# An antibody Fv against a DUF1566 protein from Parabacteroides leei

Target, a DUF1566 domain-containing protein: MSIKYQVMRANLGAATNWASAWKACKAYKGEGGNEGDWRLPTQRELLMIWILYPQLIGKGGFTTYSTNYYWSSSEYSANLAWNMLFINGFASSTSKTSSYYVRCIRDL

Starting Fv: VH: EVQLVESGGGLVQPGGSLRLSCAASEFTFSIYSMSWVRQAPGKGLEWVSVIFVQGLTKYADSVKGRFTISRDNSKNTLYLQMNSLRAEDTGVYYCARHSQPRLEYWGQGTLVTVSS VL: DIQMTQSPSSLSASVGDRVTITCQASQDIGKFVNWYQQKPGKAPKLLIFDATSLQTGVPSRFSASGSGTDFTFTISSLQPEDIATYYCHQSMDWPTTFGQGTRLEIK

Predicted complex (target, then binder):
Amino acid sequence: MSIKYQVMRANLGAATNWASAWKACKAYKGEGGNEGDWRLPTQRELLMIWILYPQLIGKGGFTTYSTNYYWSSSEYSANLAWNMLFINGFASSTSKTSSYYVRCIRDL
Amino acid sequence: EVQLVESGGGLVQPGGSLRLSCAASEFTFSIYSMSWVRQAPGKGLEWVSVIFVQGLTKYADSVKGRFTISRDNSKNTLYLQMNSLRAEDTGVYYCARHSQPRLEYWGQGTLVTVSS
Amino acid sequence: DIQMTQSPSSLSASVGDRVTITCQASQDIGKFVNWYQQKPGKAPKLLIFDATSLQTGVPSRFSASGSGTDFTFTISSLQPEDIATYYCHQSMDWPTTFGQGTRLEIK
């Protein structure tokens, strides 16, 4: 089974706002990627990661997603963007100024 | 004010089918995950099923394979198709809106009675 | 599945009494517990979420505490309108589950 994406093995720094989350992913250079390779997952991609989570954790080298909220790249409105409460896979739209965790992906 | 109104309950024989509806108003329906929760007469609350905003569905083991949750965002309506009904499915069925992860708003319920 | 064990199953108290209901989860659920009130013939109403947070419009006599596996719900001074069945609910994992309920009556 091949996966079309690489998911970061750990959170990227501390919780941050949505604009900074985008910038942080664009700037990330780790795990065999170059600057500009990484991005926030869309809301559907984040859900897929949640569905596949048991397989990811079983591979080793991945830190668990926390019981906290994670940013997606999906925008709802000028002031709101989608996040996910990772423990149970629920999405909500909240203020782009909220501080949430970031775990980037890159296309392979 | 958020409003959820269930309908479609009634009396049905074991093995029969019913389709429940939940009409939603006064909020943007399409951006919330929705659940069905039931309550047998004189008993506690039992979660039945959820549909996520993304469309993923999950079911309690007691109804899996027999019940199907769905939604029509253009009609602001949540559905529960109940097939192969059993006496133990008797109860009041509530639709409820998640405000991640809690069940913040509930309808008034519709009664389903499964009896010979 | 996560079991929620609620106690007592019923209790009677006088107006003005302090009422305490407990709930125990079969595994660590952090703060993912919610409390609902259900009056006879009515739908459940959310009172408290995330273990301690009071829902908008809920009177301050209602409170709750706990994390992990042990949770407590309190009515500081019981009022006649508080006659109801109260449920705890874990919202951490699927299937999401409720306690069996506590029926509260006025003496």

The site spanned a target loop containing I87 and N88, the strand that follows through G89 and F90, and nearby side chains including Y76, W82 and the helical residues L47 and W50. VH covered most of the aromatic residues, while VL lay against T67 and the I87 loop.

All structures and binding effects here were inferred by computation, not observed. Binder residues carry the prefix VH or VL, and residues without one belong to the target. Numbering is sequential along each chain.

## The edges at Y76 and I87

Step 1 made the substitution VH I31V in CDR-H1, where isoleucine rested on target Y76 and W82. In this binder, the change was predicted to leave binding about the same, and it was not kept. Valine reached the same rings, so the extra carbon of isoleucine probably added little.

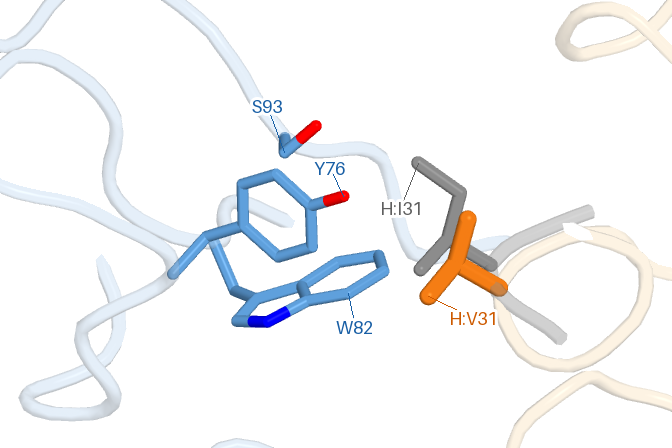
VH I31V beside Y76, W82 and S93, with the old side chain gray, the new one orange and target residues blue. Here and below, any dashes link polar atoms that lie close in one sampled model; only those that persist from model to model count as bonds in the text.

Step 2 tried VL D93L in CDR-L3, where aspartate had no stable contact with the target. The modelled interface was likely better than that of the starting Fv, and this variant became the working design. Leucine lay against target I87, whose hydrocarbon side chain presumably suited a nonpolar neighbour better than a carboxylate.

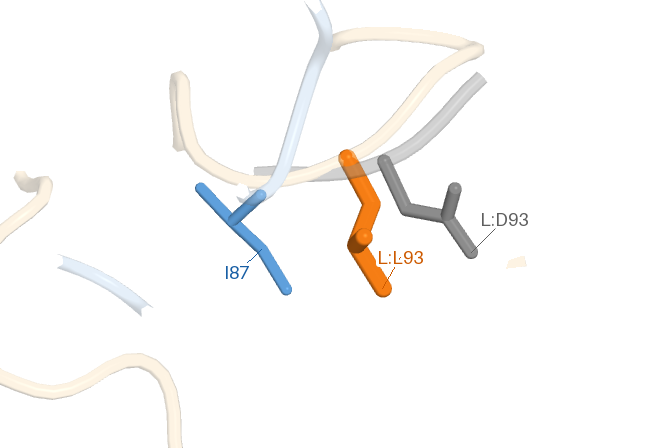
VL D93L beside target I87.

## The loops around F90

Step 3 combined VH F52L with VL G30Y, VL W94Y and VL T96L. In the working design, VH F52 touched G89, while VL W94 lay against N88 and F90 and hydrogen-bonded to the N88 backbone. VL G30 and VL T96 had no lasting contacts. Modelled with the target, the variant was seemingly a stronger binder, and all four substitutions were carried forward.

VH L52 touched G89 and F90, VL L96 reached F90, and VL Y30 met T67. VL Y94 kept the tryptophan's contacts and added W50. Nearby, VH Q54 and VH Q100 gained hydrogen bonds to the backbones of G89 and F90 respectively, and VH Q100 reached L85. Fuller enclosure of the F90 ring may have helped, but this step could not assign credit.

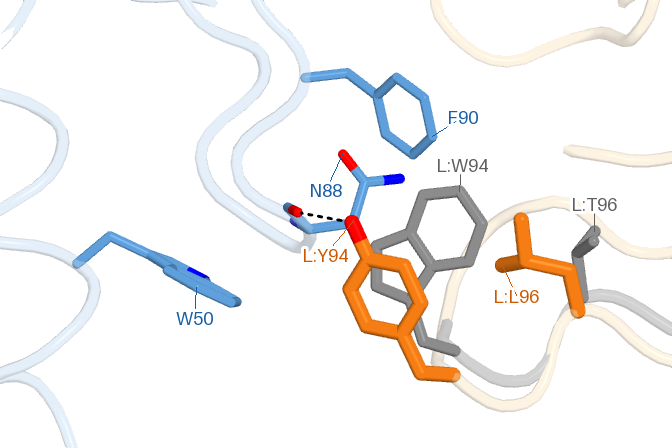
VL W94Y and VL T96L with target W50, N88 and F90.

Step 4 made VL V33L at a CDR-L1 position that did not engage the target. The variant seemed, by prediction, to bind about as strongly as the working design and was set aside. Leucine also stayed off the target, consistent with a conservative change outside the interface.

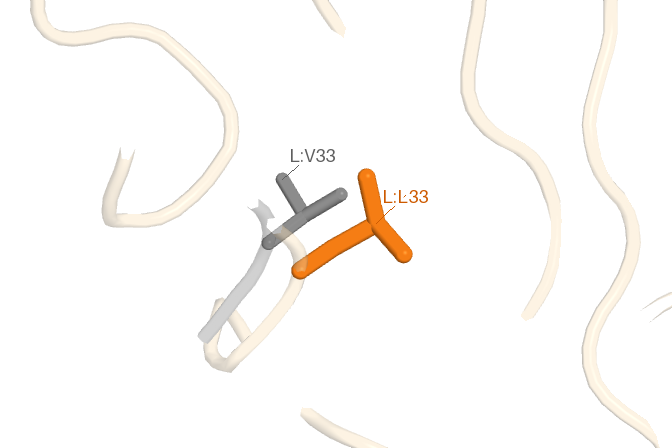
VL V33L, with no target residue near enough to draw.

Step 5 combined VH T28I, VH S33N and VH K58G. The threonine grazed Y76, the serine touched F90, and the lysine lay against W50. In this binder, the set was predicted to reduce binding sharply, and it was dropped.

VH I28 remained marginal, and VH N33 kept F90 while adding a hydrogen bond to the A91 backbone. However, VH G58 lost W50, VH V50 lost F90, VH L52 lost G89, and VH Q54 lost Q43. Removing the lysine's long side chain or crowding F90 could each have outweighed the new bond.

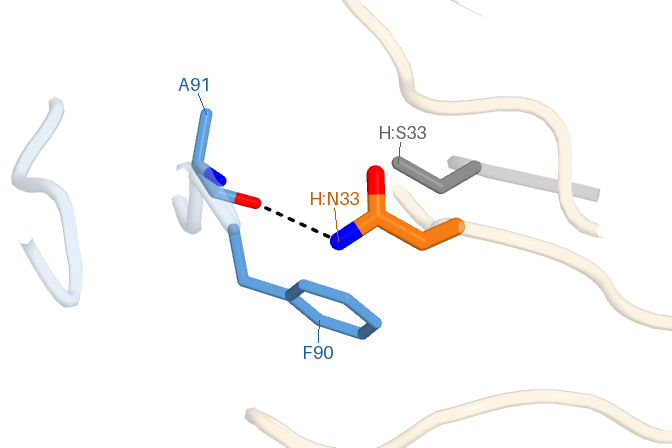
VH S33N with target F90 and A91.

## CDR-H3 and CDR-L3

Step 6 made VH Q100I, VH P101M and VL Y94H. The glutamine touched Y69, L85, F90 and S92 and hydrogen-bonded to N83 and the F90 backbone. The proline sat on L85 and F90, and the tyrosine spanned W50, N88 and F90. The computed interface was likely far worse than that of the working design, which was retained.

VH I100 touched only Y69. VH M101 preserved the proline's contacts, and VL H94 kept W50, F90 and the backbone bond to N88, though it no longer nestled against N88. VH L52 lost G89. Isoleucine's side chain cannot form hydrogen bonds, making it a plausible cause, but it was not tested alone.

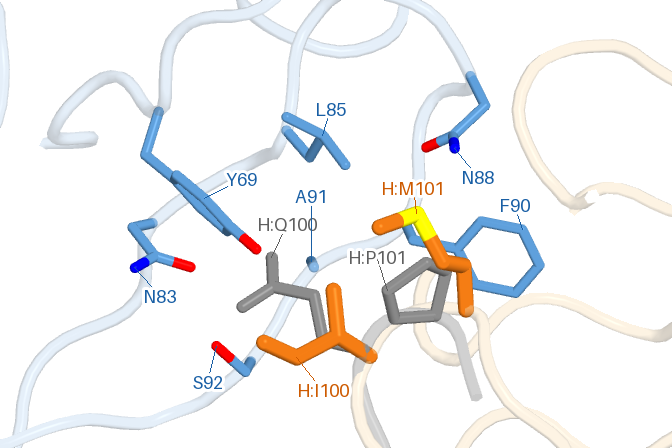
VH Q100I and VH P101M among target residues including Y69, N83, L85, F90 and S92.

Step 7 tried VL M92S. Methionine leaned on I87, and its backbone hydrogen-bonded to N88. The modelled variant was seemingly no different as a binder and was not adopted. Serine only brushed I87 and N88, and VH L52 lost G89, but VL F32 came into contact with I87 and may have compensated.

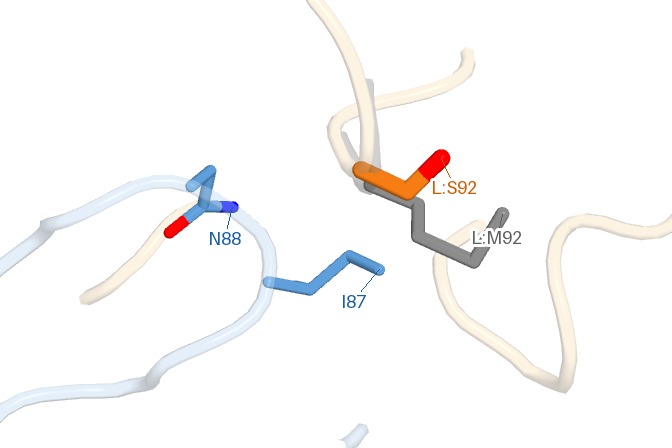
VL M92S beside target I87 and N88.

Step 8 joined VH S99E and VH L103I in CDR-H3 with VL V33L. None of the old residues had a persistent target contact. It seemed from the prediction that this variant bound more strongly, and it became the working design.

The new residues also stayed off the target, although VL F32 gained contact with I87. Since VL V33L alone had been neutral, the VH substitutions or the combination may have adjusted loop shape. The contacts did not establish a cause.

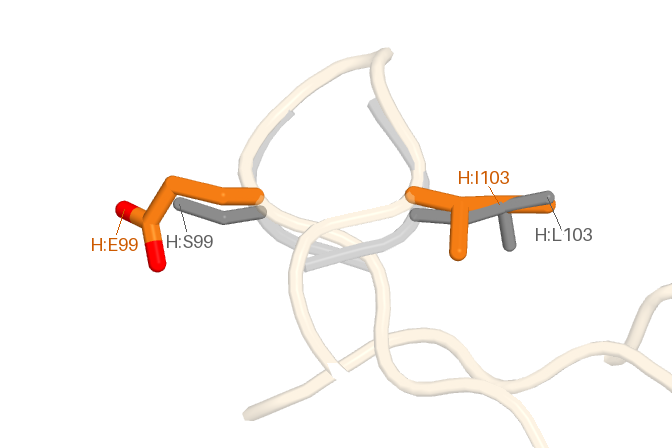
VH S99E and VH L103I, with no target residue close enough to show.

## From T67 across to W82

Step 9 restored four starting residues through VH L52F, VH I103L, VL Y30G and VL Y94W. Beforehand, VH L52 touched G89 and F90, VH I103 was off the target, VL Y30 touched T67, and VL Y94 met W50, N88 and F90. In this binder, the reversions were predicted to reduce binding greatly and were discarded.

VH F52 touched L47 and G89 but not F90, VL G30 lost T67, and VH L103 made no contact. VL W94 retained the tyrosine's partners. VH V50 lost F90, VH L56 lost W50, and VH Q54 lost its bond to G89, suggesting that the larger rings had disturbed the seating of CDR-H2.

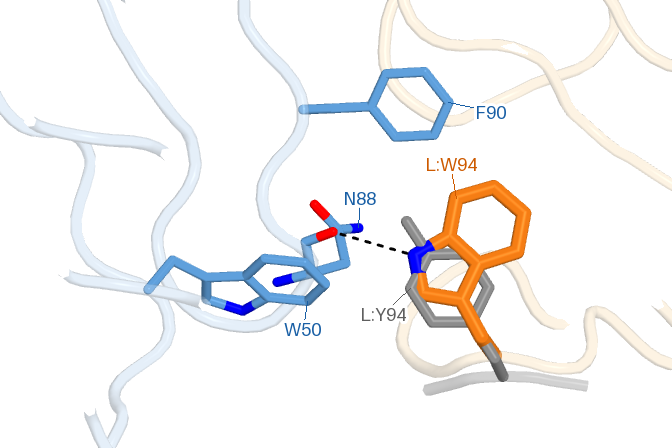
VL Y94W with target W50, N88 and F90.

Step 10 made VL Y30D, replacing the tyrosine that rested on T67. The predicted interface was likely equal to that of the working design, so tyrosine stayed. Aspartate still touched T67, although VL F32 lost I87. This small polar target residue apparently did not need an aromatic partner.

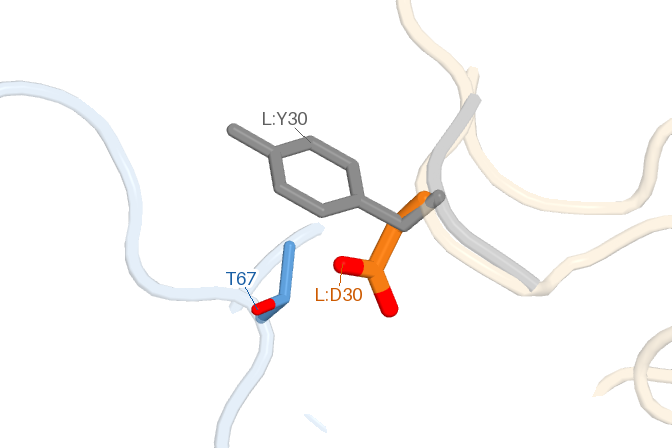
VL Y30D beside target T67.

Step 11 tried VL L96F, where leucine lay against F90. Modelled in the complex, the variant was seemingly a weaker binder and was not kept. Phenylalanine still touched F90, but VH V50 lost F90, VH L52 lost G89, and VH L56 lost L47. The added bulk probably interfered with the fit of VH.

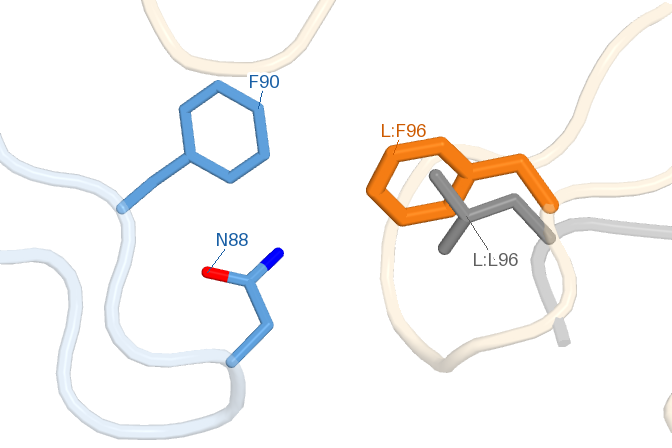
VL L96F with target N88 and F90.

Step 12 made VH I31R at the isoleucine touching Y76 and W82. The variant seemed in the model to bind about as strongly as the working design, which stayed unchanged. Arginine kept Y76 and exchanged W82 for hydrogen bonds to the side chain and backbone of S93. These may only have repaid the lost packing and the cost of displacing water.

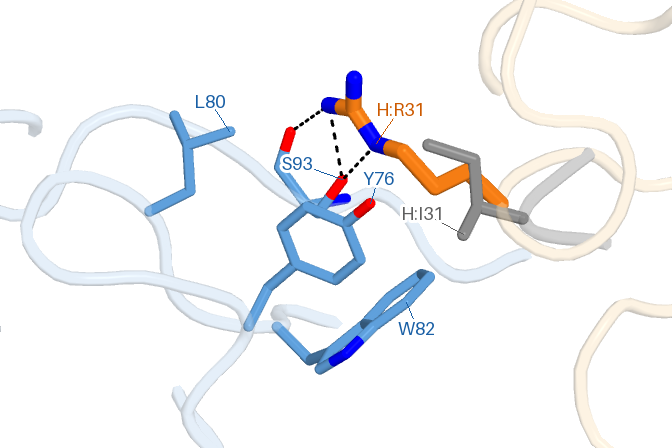
VH I31R with target Y76, L80, W82 and S93.

## CDR-H2 and CDR-L3 at N88, G89 and W50

Step 13 tried VH L52Y, where leucine covered G89 and F90. In this binder, the substitution was predicted to reduce binding substantially, and leucine was retained. Tyrosine kept those contacts and hydrogen-bonded to the N88 backbone, but VH V50 lost F90, VH Q100 lost its bond to N83, and VL Y94 lost W50. Glycine lets a partner approach the target backbone closely, and a rigid ring here probably displaced its neighbours.

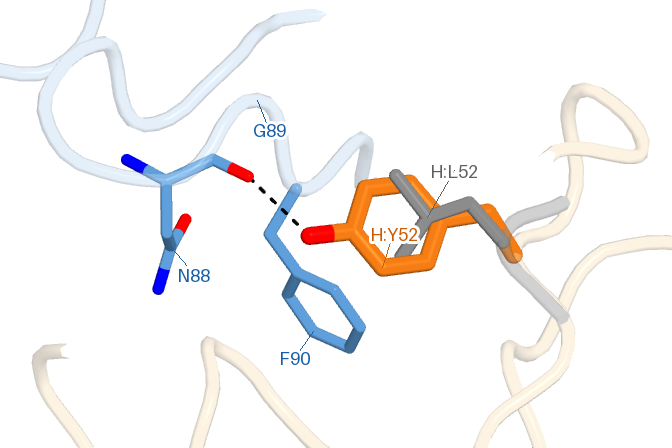
VH L52Y with target N88, G89 and F90.

Step 14 combined VH I31P, VH L52F and VH V53S. The isoleucine touched Y76 and W82, the leucine G89 and F90, and the valine W82. The computed interface was likely far worse than that of the working design, and the set was dropped. The variant could not be placed reliably on the target, so its contacts offered no explanation. Reduced nonpolar cover for W82, a ring beside G89 and a proline-constrained loop were all possible causes.

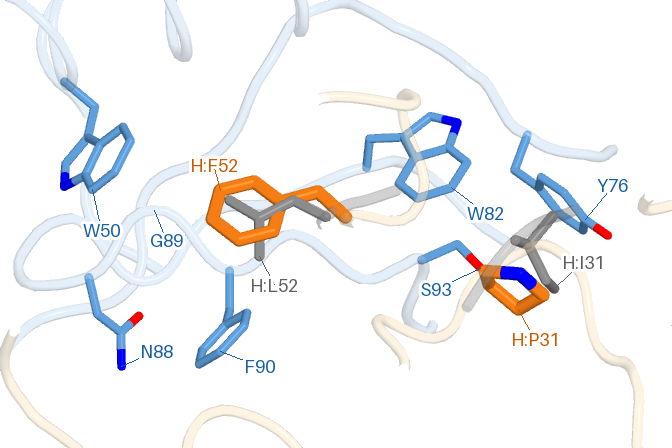
VH L52F and VH I31P with target residues including W50, Y76, W82, G89 and F90.

Step 15 made VL Y94S. Tyrosine lay against W50, N88 and F90 and hydrogen-bonded to the N88 backbone. The modelled variant was seemingly a weaker binder and was set aside. Serine held no stable contact, while VH L52 lost G89, VH K58 lost W50, and VL L96 lost F90. It was probably too short to bridge the target's helix and loop.

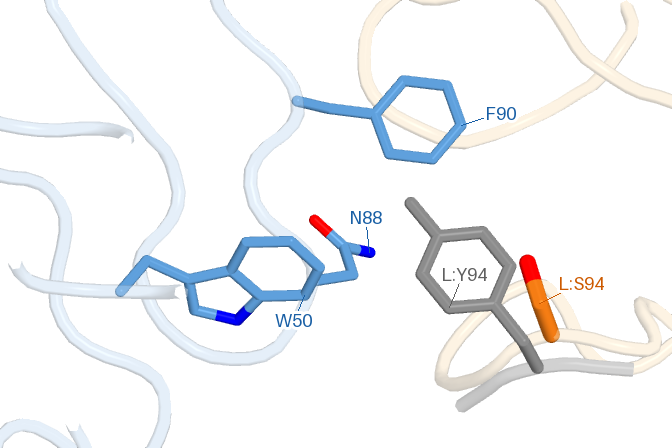
VL Y94S with target W50, N88 and F90.

Step 16 combined VH I31D, VH L52M, VH Q54F and VL M92V. The isoleucine touched Y76 and W82, and the leucine G89 and F90. The glutamine met Q43 and L47 and bonded to the G89 backbone, while the methionine touched I87 and bonded through its own backbone to N88. It seemed from the prediction that the variant bound less strongly than the working design, and it was not adopted.

VH D31 hydrogen-bonded to Y76 but left W82, and VH M52 touched W50 and F90. VH F54 met Q43, W82 and A91 without the G89 bond, and VL V92 kept only I87. VL Y30 gained I87, but VH Q100 and VL L96 stopped packing against F90. Lost hydrogen bonds and looser cover of F90 may both have contributed.

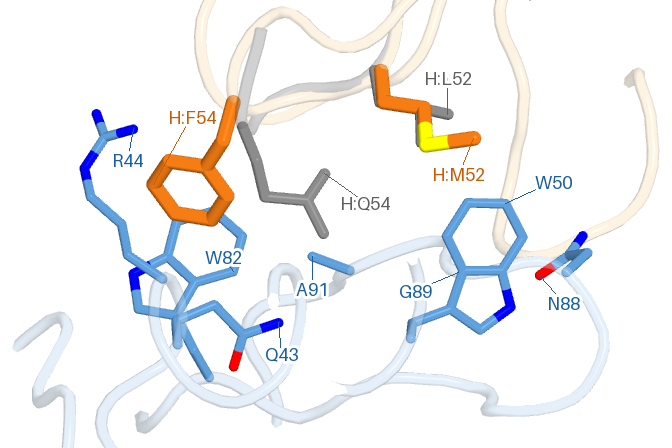
VH Q54F and VH L52M with target residues including Q43, W50, W82, G89 and A91.

Step 17 made VL Y94W alone, at the tyrosine spanning W50, N88 and F90. In this binder, it was predicted to reduce binding, so tyrosine remained. Tryptophan kept N88, F90 and the backbone bond but missed W50, while VH V50 lost F90, VH L52 lost G89, and VH L56 lost L47. CDR-H2 had also lost contacts in step 9, suggesting that the larger indole fitted poorly beside VH.

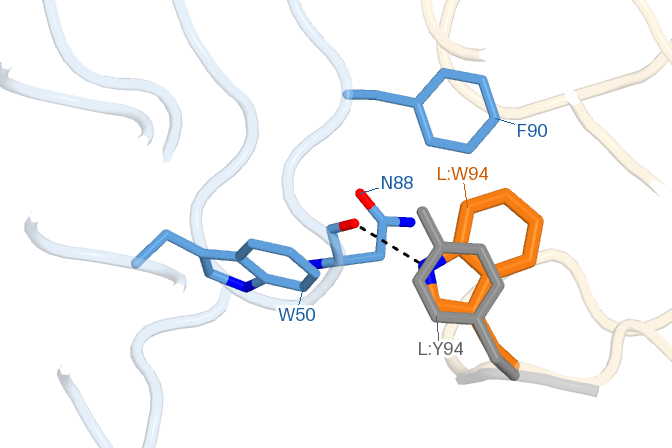
VL Y94W beside target W50, N88 and F90.

## The whole interface

The best design was the one formed in step 8. It carried VH F52L, VH S99E and VH L103I with VL G30Y, VL V33L, VL D93L, VL W94Y and VL T96L. It was predicted to be far better than the starting Fv, with a confidently modelled interface.

Final Fv: VH: EVQLVESGGGLVQPGGSLRLSCAASEFTFSIYSMSWVRQAPGKGLEWVSVILVQGLTKYADSVKGRFTISRDNSKNTLYLQMNSLRAEDTGVYYCARHEQPRIEYWGQGTLVTVSS VL: DIQMTQSPSSLSASVGDRVTITCQASQDIYKFLNWYQQKPGKAPKLLIFDATSLQTGVPSRFSASGSGTDFTFTISSLQPEDIATYYCHQSMLYPLTFGQGTRLEIK

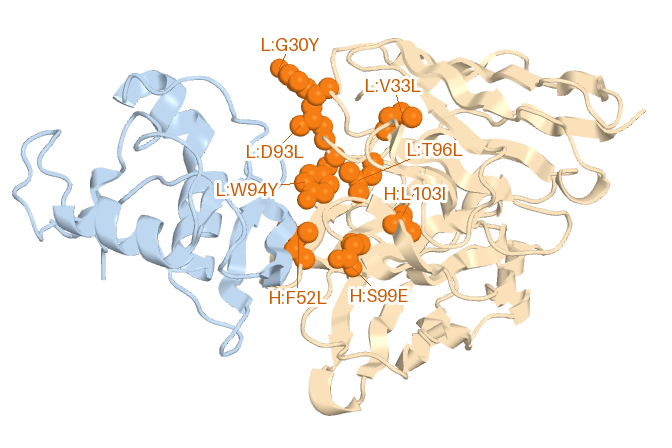
The final complex, with the target pale blue, the binder pale orange and side chains that differ from the start as orange spheres.

The predictions favored a close, uncrowded fit around target F90. Leucine was preferred to the aromatic residues tried at VH 52 and VL 96. At VL 94, tyrosine linked W50, N88 and F90 and outperformed both serine and tryptophan. Beside I87, leucine at VL 93 was preferred to aspartate.

The favored design also kept glutamines at VH 54 and VH 100 for hydrogen bonds to the target backbone, and VH K58 against W50, although these were only tested in combinations. The same caution applied to VH E99 and VH I103, which lay outside the contact surface. VH 31, VL 30 and VL 92 tolerated the single substitutions tried.

Overall, the predictions argued against adding bulk around G89 and F90, shortening VL 94 to serine, or buying a new hydrogen bond at the expense of neighbouring packing.